Student: The target is the ChrR-like cupin domain-containing protein from Thiomonas, and the binder is a 64-residue minibinder.
Target sequence: MYSPLALNLAEISTNPDSLTWEAHDSIGRKGTRIHRLFQSEKLGQQVALVHCAPGSYAQSHFHEGHESFYVLEGCFEDESGRYGKGQLVVYPPGSQHSWSCPEGALIYVVWGGPVSARNKN
Starting binder: SNFFAELAKLGSDKTFRIFLRKYRRVEKATAGYSKEERREQLRNYRQFLLRRLRELREQQQQQQ

A model of the two together, with the target as the first chain:
Amino acid sequence: MYSPLALNLAEISTNPDSLTWEAHDSIGRKGTRIHRLFQSEKLGQQVALVHCAPGSYAQSHFHEGHESFYVLEGCFEDESGRYGKGQLVVYPPGSQHSWSCPEGALIYVVWGGPVSARNKN
Amino acid sequence: SNFFAELAKLGSDKTFRIFLRKYRRVEKATAGYSKEERREQLRNYRQFLLRRLRELREQQQQQQ
Repeated sequence: MYSPLALNLAEISTNPDSLTWEAHDSIGRKGTRIHRLFQSEKLGQQVALVHCAPGSYAQSHFHEGHESFYVLEGCFEDESGRYGKGQLVVYPPGSQHSWSCPEGALIYVVWGGPVSARNKN
Repeated sequence: SNFFAELAKLGSDKTFRIFLRKYRRVEKATAGYSKEERREQLRNYRQFLLRRLRELREQQQQQQ
């Protein structure tokens, strides 16, 4: 018998400081923090909440697996559009984008595989 | 250092206006930061926009 992790995202979105956040500034990200709910050791899969402070951004990066995110608060922008509270966005494996959150955002995200920076060389 | 000049030099009129609007939104959204934090965040965001603009120009040059 297993015990699932169950959260109320609506309650978390009104009180995100109730969670513990880690710095998430890697692979060209700045101004982000993460609360991980699941992370596989070998497959690069993750389930998390990401807090994007006002003025946060990420340089171009590559998703080996799918990426899905749901905007709980604020607004997330990338080359494909601007996504606000209540929107769910799903990218297929092999997607690549840069993004920013000028006013900030809180998102729920699932990565189906590793996320890597664009070739630095 | 001369962000607005670089932005105008590297971008089309449309791209310049879009990126300038993004920068202005960040200026407004960070008004509550400490002066030091805001200065650093705005510097980082300017560098992000310029890097993105250079990447777009490189993509256009590779296509042509």
Every structure and every binding outcome we discuss comes from a model's prediction, not from a laboratory measurement.

Student: The first mutant carries two mutations in the binder, K22M and Y45F. In the parent, which for now is the starting design, K22 on helix 2 forms a salt bridge with the target's E77. Y45 on helix 3 packs against the target's Y57 and S100 and hydrogen-bonds to S100. Does this pair tend to improve or spoil binding?

Tutor: It is predicted to spoil it, so the parent stays as it is. M22 now rests on the target's P102, and F45 touches G55, Y57 and S100 but has no hydrogen bond. Elsewhere, the binder's R51 gains a hydrogen bond to the target's Q59. Methionine carries no charge, so the lost salt bridge probably contributes, but the pair can't tell us how the cost is shared.

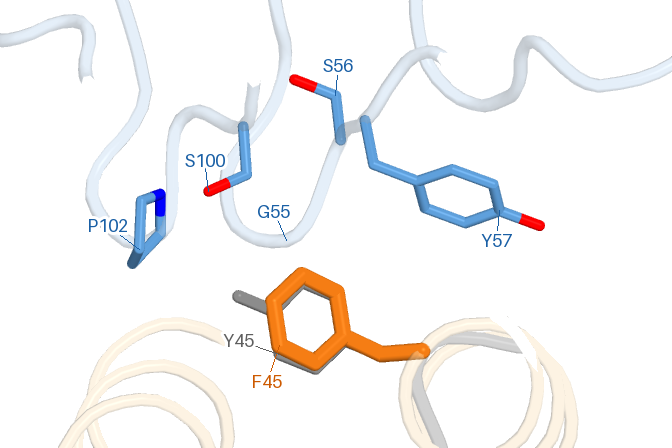
Y45F in close-up, with the old side chain gray, the new one orange and the target's G55, S56, Y57, S100 and P102 blue. Here and below, any dashes link polar atoms that lie close in one sampled model; the discussion ignores those that don't recur across predictions.

Student: Next is R25M with F48H. R25, on helix 2, has salt bridges to the target's E77 and E103 and packs on P102 and E103, though the target's R82, a like charge, is close by. F48, on helix 3, packs on the target's Y57 and S100. Does this mutant lose affinity for the target?

Tutor: Yes, a large loss of affinity is predicted, and the parent is kept. The model settles on no reliable placement for this mutant, so there are no new contacts to read. M25 can't form salt bridges and H48 is more polar than phenylalanine. Either change could plausibly hurt, and nothing here separates them.

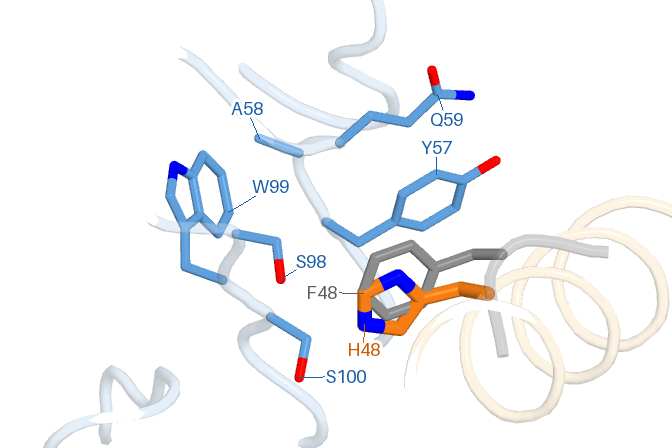
F48H in close-up, with the target's Y57, A58, Q59, S98, W99 and S100.

Student: Now N44K and Q59Y together. N44 on helix 3 packs on the target's Y57, while the binder's own Q59, not to be confused with the target's Q59, has no steady contact with the target. Gain, loss, or neutral?

Tutor: Neutral, by prediction, so the mutant isn't carried forward. K44 still packs on the target's Y57 and also reaches K30, and Y59 touches the target no more steadily than Q59 did. Two lysines side by side repel each other, which may offset the extra contact.

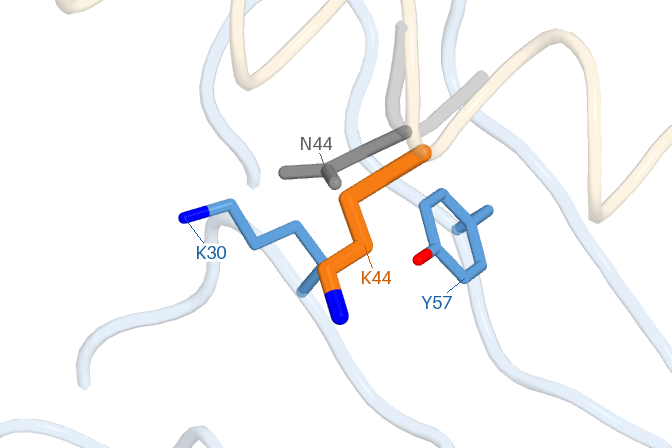
N44K in close-up, with the target's K30 and Y57.

Student: Take Q41E alone. Q41 sits on helix 3, packs on the target's G55, and its side chain hydrogen-bonds to that residue's backbone. Does the mutation push affinity up or down?

Tutor: Down, and by a lot, according to the prediction. The parent is unchanged. E41 loses both contacts with G55 and makes only a marginal one with K30, and the binder's A29 no longer packs on the target's E103. Glutamate is about the size of glutamine but negatively charged, so the charge is the likely problem.

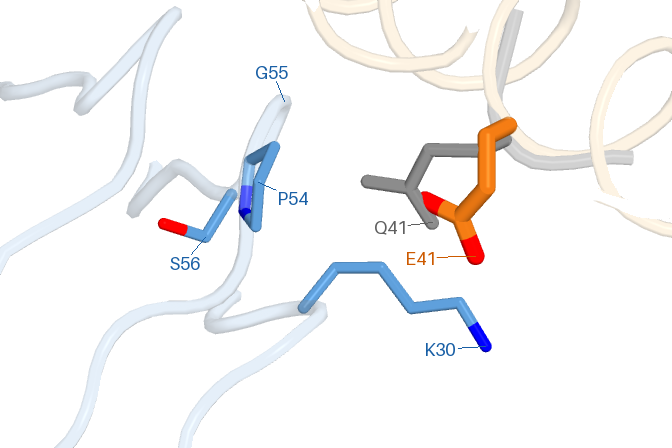
Q41E in close-up, with the target's K30, P54, G55 and S56.

Student: F48M is another single mutation. In the parent, F48 packs on the target's Y57 and S100. Is this change likely to hurt the interaction?

Tutor: Yes, the model expects it to hurt, and the parent stays. M48 still packs on Y57 but no longer on S100, even though R51 gains a hydrogen bond to the target's Q59. Methionine is greasy but lacks an aromatic ring, so the ring itself probably matters here.

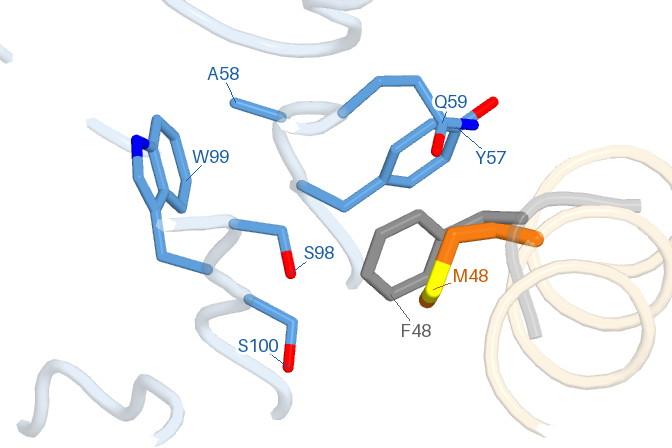
F48M in close-up, with the target's Y57, A58, Q59, S98, W99 and S100.

Student: Back to position 41, this time with Q41T. The parent still has Q41, with its packing on the target's G55 and its hydrogen bond to that residue's backbone. Does Q41T improve binding?

Tutor: Yes, binding is predicted to improve, and this mutant becomes the new parent. Yet T41 only grazes the target's P54 and G55, and the hydrogen bond is gone. The listed contacts don't explain the gain. They do suggest that losing that hydrogen bond isn't what ruins Q41E, which fits blaming the charge.

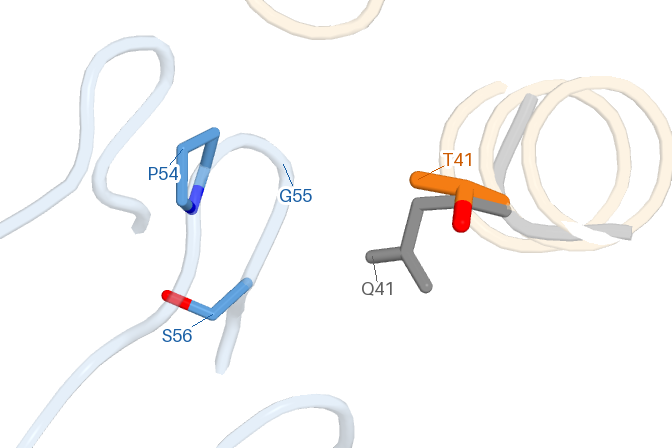
Q41T in close-up, with the target's P54, G55 and S56.

Student: With T41 in the parent, consider R25N plus A29M. R25 holds its salt bridges to the target's E77 and E103 and packs on P102 and E103, with R82 nearby. A29, also on helix 2, packs on E103. Does the pair tend to improve or spoil binding?

Tutor: It is predicted to spoil it badly, so the T41 parent remains. No dependable pose emerges, and so no new contacts can be described. N25 is uncharged and can't replace the salt bridges, which is a likely part of the loss. A29M adds bulk at the same time, so its share is unknown.

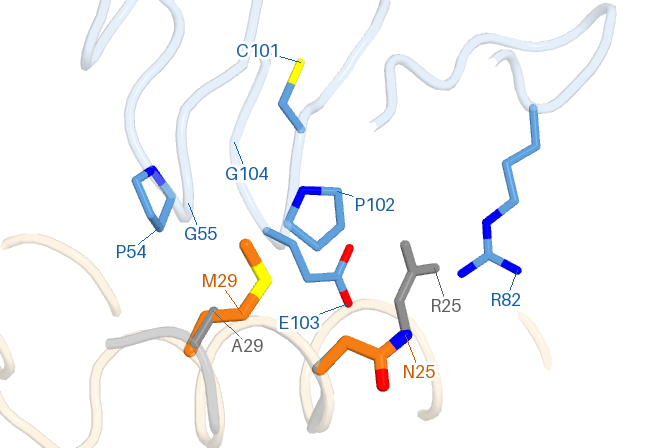
R25N and A29M, with the mutant laid onto the parent's pose, near the target's P54, G55, R82, C101, P102, E103 and G104.

Student: R51M and R52K come next, both on helix 3. R51 packs on the target's Q59. R52 packs on E79, forms a salt bridge with it, and hydrogen-bonds to S98. Does this mutant lose affinity?

Tutor: No, affinity is predicted to hold about level, and the parent is retained. M51 makes only slight contact with the target's Q59, while K52 keeps the salt bridge to E79 and the hydrogen bond to S98. Lysine has the same positive charge as arginine, which probably explains why position 52 tolerates the swap.

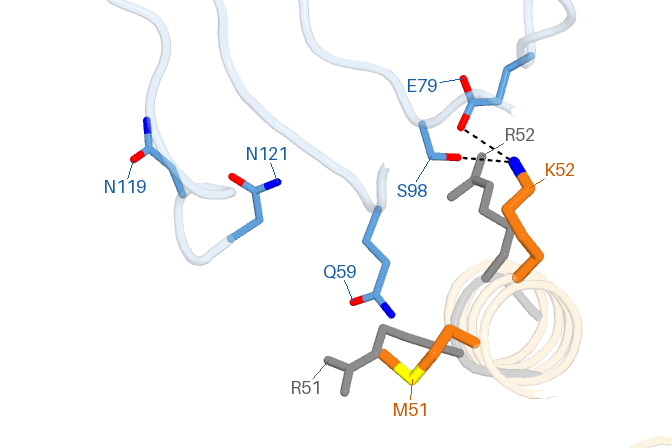
R52K and R51M in close-up, with the target's Q59, E79, S98, N119 and N121.

Student: How about V26F with Y33M? V26 on helix 2 packs on the target's G55 and P102. Y33, in the loop after that helix, hydrogen-bonds through its side chain to the backbone of P54. Would you label the mutant gain, loss, or neutral?

Tutor: Loss, and a large one in the prediction. The parent doesn't change. The binder finds no trustworthy placement, so the new contacts are unknown. Phenylalanine is much bulkier than valine and may not fit against G55 and P102, but with Y33 changed as well, that remains a suspicion.

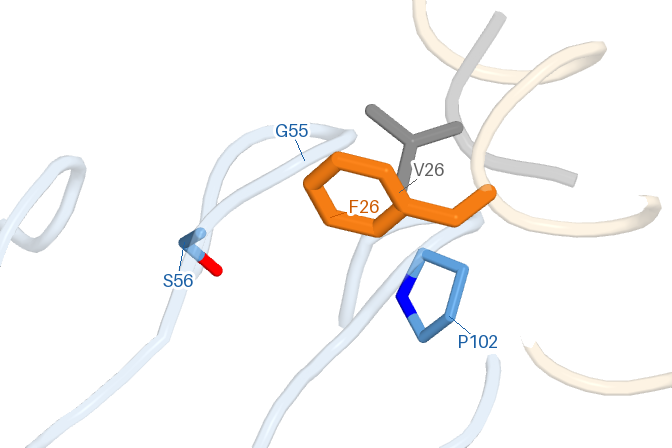
V26F in close-up, with the target's G55, S56 and P102.

Student: Then K22R with A29I. K22 has its salt bridge to the target's E77, and A29 packs on E103. Up or down?

Tutor: Down, with a large predicted drop, so the parent stays in place. Again there is no settled pose to interpret. Arginine keeps the positive charge of K22, which turns suspicion toward the bulkier isoleucine at position 29. The two mutations were never separated, though, so that is only a lean.

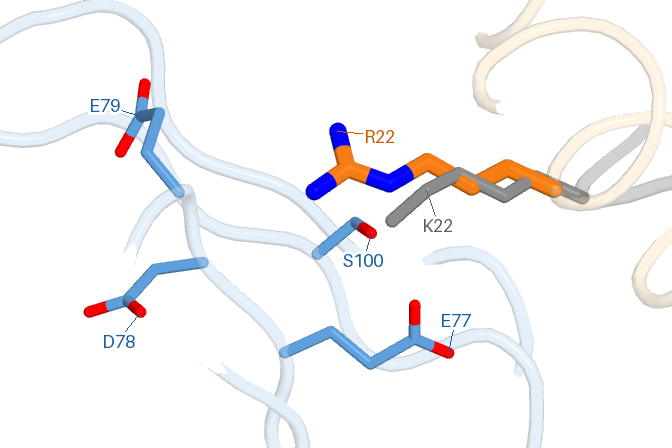
K22R in close-up, with the target's E77, D78, E79 and S100.

Student: Y45D is a single mutation. In the current parent, Y45 packs on the target's G55 and S100 and hydrogen-bonds to S100. Is it likely to hurt the interaction?

Tutor: Yes, severely, by the model's estimate, and the parent is kept. The mutant has no reliable pose, so I can't list replacement contacts. Aspartate is small, charged and has no ring, so it probably can't stand in for the tyrosine's broad packing surface.

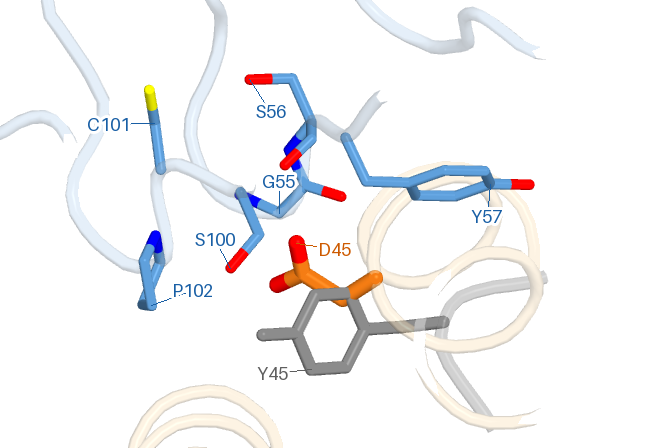
Y45D, with the mutant laid onto the parent's pose, near the target's G55, S56, Y57, S100, C101 and P102.

Student: Now Y33E by itself. Y33 still offers that side-chain hydrogen bond to the backbone of the target's P54. Does the mutation improve binding?

Tutor: No, it's predicted to be roughly neutral, so the parent carries on unchanged. E33 has no steady contact with the target. The tyrosine's hydrogen bond therefore seems to add little, and this loop position looks forgiving, at least toward glutamate.

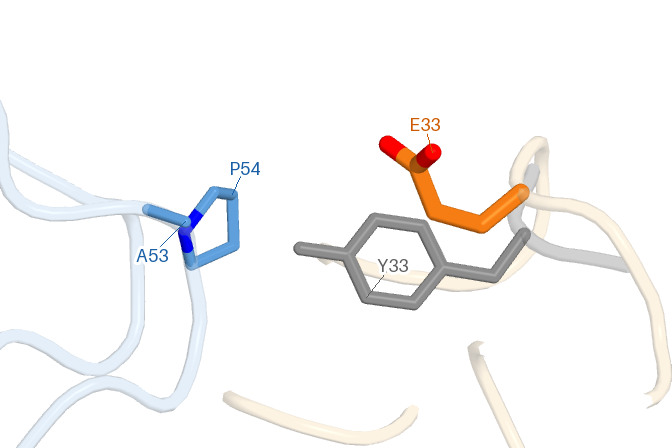
Y33E in close-up, with the target's A53 and P54.

Student: Y45F returns, now paired with L53A. Y45 packs on the target's G55 and S100 and hydrogen-bonds to S100, while L53 on helix 3 has no steady contact with the target. Does the pair tend to improve or spoil binding?

Tutor: It is predicted to improve it, and the mutant becomes the parent. F45 packs on G55, Y57 and S100 without the hydrogen bond, A53 stays clear of the target, and K22 adds packing on P102 to its salt bridge. The aromatic ring is kept, which probably lets position 45 do without the hydroxyl. How much of the gain belongs to L53A is unknown.

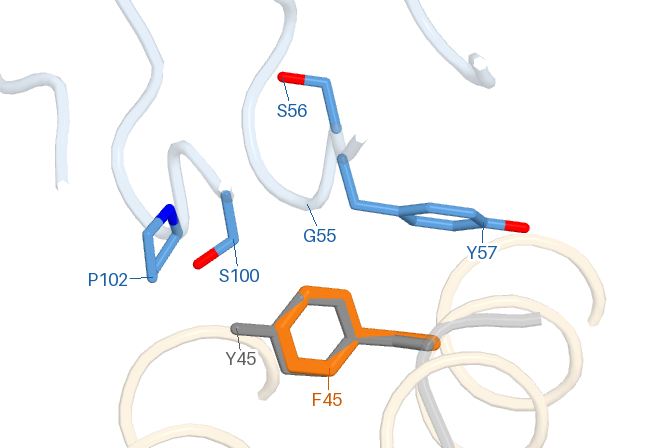
Y45F in close-up, with the target's G55, S56, Y57, S100 and P102.

Student: From that parent, try R51H with Q62A. R51 packs on the target's Q59, and Q62, near the end of helix 3, has no steady target contact. Does this mutant lose affinity?

Tutor: No, it is predicted to gain affinity, and it becomes the parent in turn. H51 packs on the target's Q59 just as R51 did, and A62 still makes no steady contact. The contacts barely change, so they don't explain the gain, and the two mutations can't be credited separately.

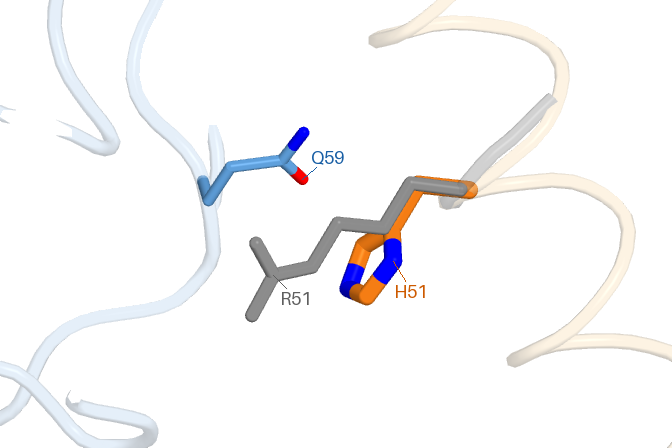
R51H in close-up, with the target's Q59.

Student: T30E is next, on helix 2, where T30 packs on the target's P54. Gain, loss, or neutral?

Tutor: Loss, and the model makes it a large one. The parent holds. No convincing pose is found, so E30's contacts stay unknown. Glutamate is longer than threonine and charged, a likely poor match for a spot that sits against a proline.

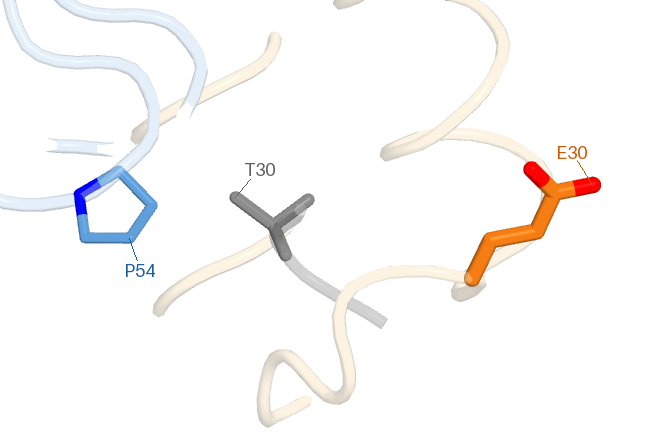
T30E, with the mutant laid onto the parent's pose, near the target's P54.

Student: What about A29P with Y33R? A29 packs on the target's E103, and Y33 hydrogen-bonds to the backbone of P54. Up or down?

Tutor: Down, again by a wide predicted margin, and the parent is not replaced. The model can't place this mutant with any confidence. Proline tends to disrupt helices, and position 29 lies in helix 2, so A29P is a plausible cause. Y33R came with it and can't be cleared.

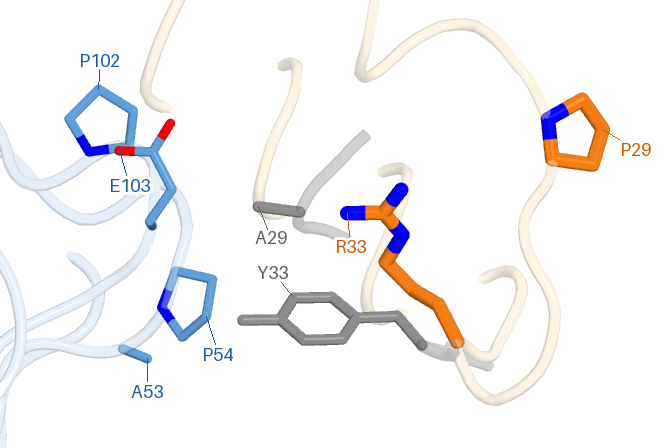
Y33R and A29P, with the mutant laid onto the parent's pose, near the target's A53, P54, P102 and E103.

Student: And K22Y with R25H? K22 has its salt bridge to the target's E77 and packs on P102. R25 has salt bridges to E77 and E103 and packs on P102 and E103, close to R82. Is the pair likely to hurt?

Tutor: Yes, a large loss is expected, so the parent survives. There is no firm pose to read. Tyrosine is neutral and histidine mostly so, which means the binder gives up positive charge facing two glutamates. That is a likely reason, shared between the two positions.

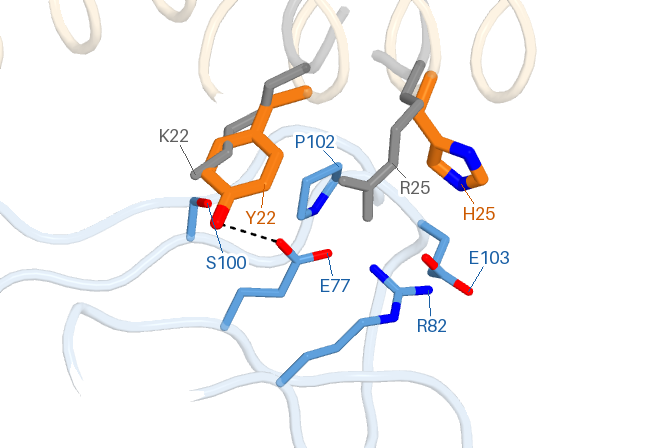
R25H and K22Y in close-up, with the target's E77, R82, S100, P102 and E103.

Student: Consider N44L. N44 packs on the target's Y57. Does the mutation improve binding?

Tutor: No, the prediction is about neutral, and the parent stands. L44 packs on both K30 and Y57. As with N44K, the added contact with K30 brings no predicted benefit, so this position seems to accept quite different side chains.

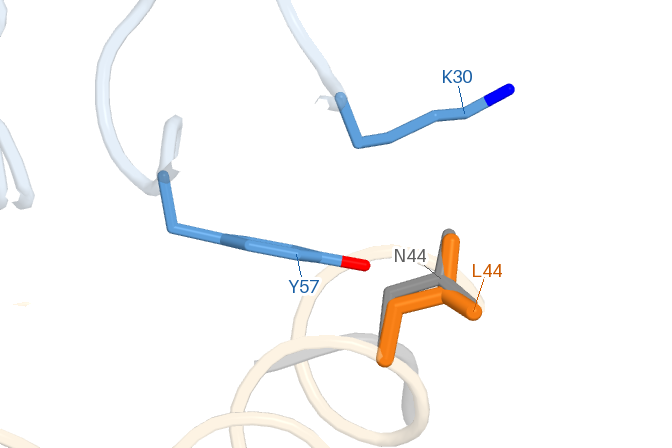
N44L in close-up, with the target's K30 and Y57.

Student: Which design is the overall best, then?

Tutor: The parent that came from R51H and Q62A. It differs from the start by Q41T, Y45F, R51H, L53A and Q62A, and is predicted to bind far better than the starting design.
Final binder: SNFFAELAKLGSDKTFRIFLRKYRRVEKATAGYSKEERRETLRNFRQFLLHRARELREQQQAQQ

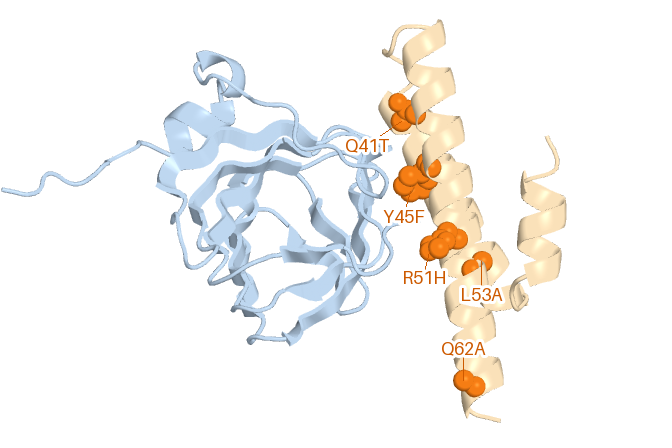
The whole final complex, with the target pale blue, the binder pale orange, and the side chains that differ from the start as orange spheres.

Student: So what does this target want from a binder?

Tutor: The predictions favor positive charge facing the target's acidic residues. K22 and R25 pair with E77, R25 also with E103, and R52 with E79. Every mutant that changes R25 loses heavily, though always with a second mutation present. At position 52, lysine seems an acceptable substitute for arginine.

Student: And the rest of helix 2?

Tutor: V26, A29 and T30 lie against G55, P102, E103 and P54, and they are small. The predictions favor leaving them so. T30E fails on its own. Larger residues at 26 and 29, and proline at 29, appear only in losing pairs, so the warning there is softer.

Student: What about helix 3?

Tutor: It wants aromatic rings at 45 and 48, against Y57 and S100. Phenylalanine works at 45 in the final design, although Y45F appears in one losing pair and one winning pair. Aspartate there is predicted to be very costly, and F48M also loses. Position 41 favors a small, uncharged threonine over glutamine, and glutamate should be avoided. Histidine at 51 keeps the packing on the target's Q59, but its own contribution isn't isolated.

Student: Where is there freedom?

Tutor: Position 44 takes asparagine, lysine or leucine with little predicted change, and position 33 takes glutamate. So negative charge isn't bad everywhere. The predictions advise against it at 30, 41 and 45, where the binder lies close against the target.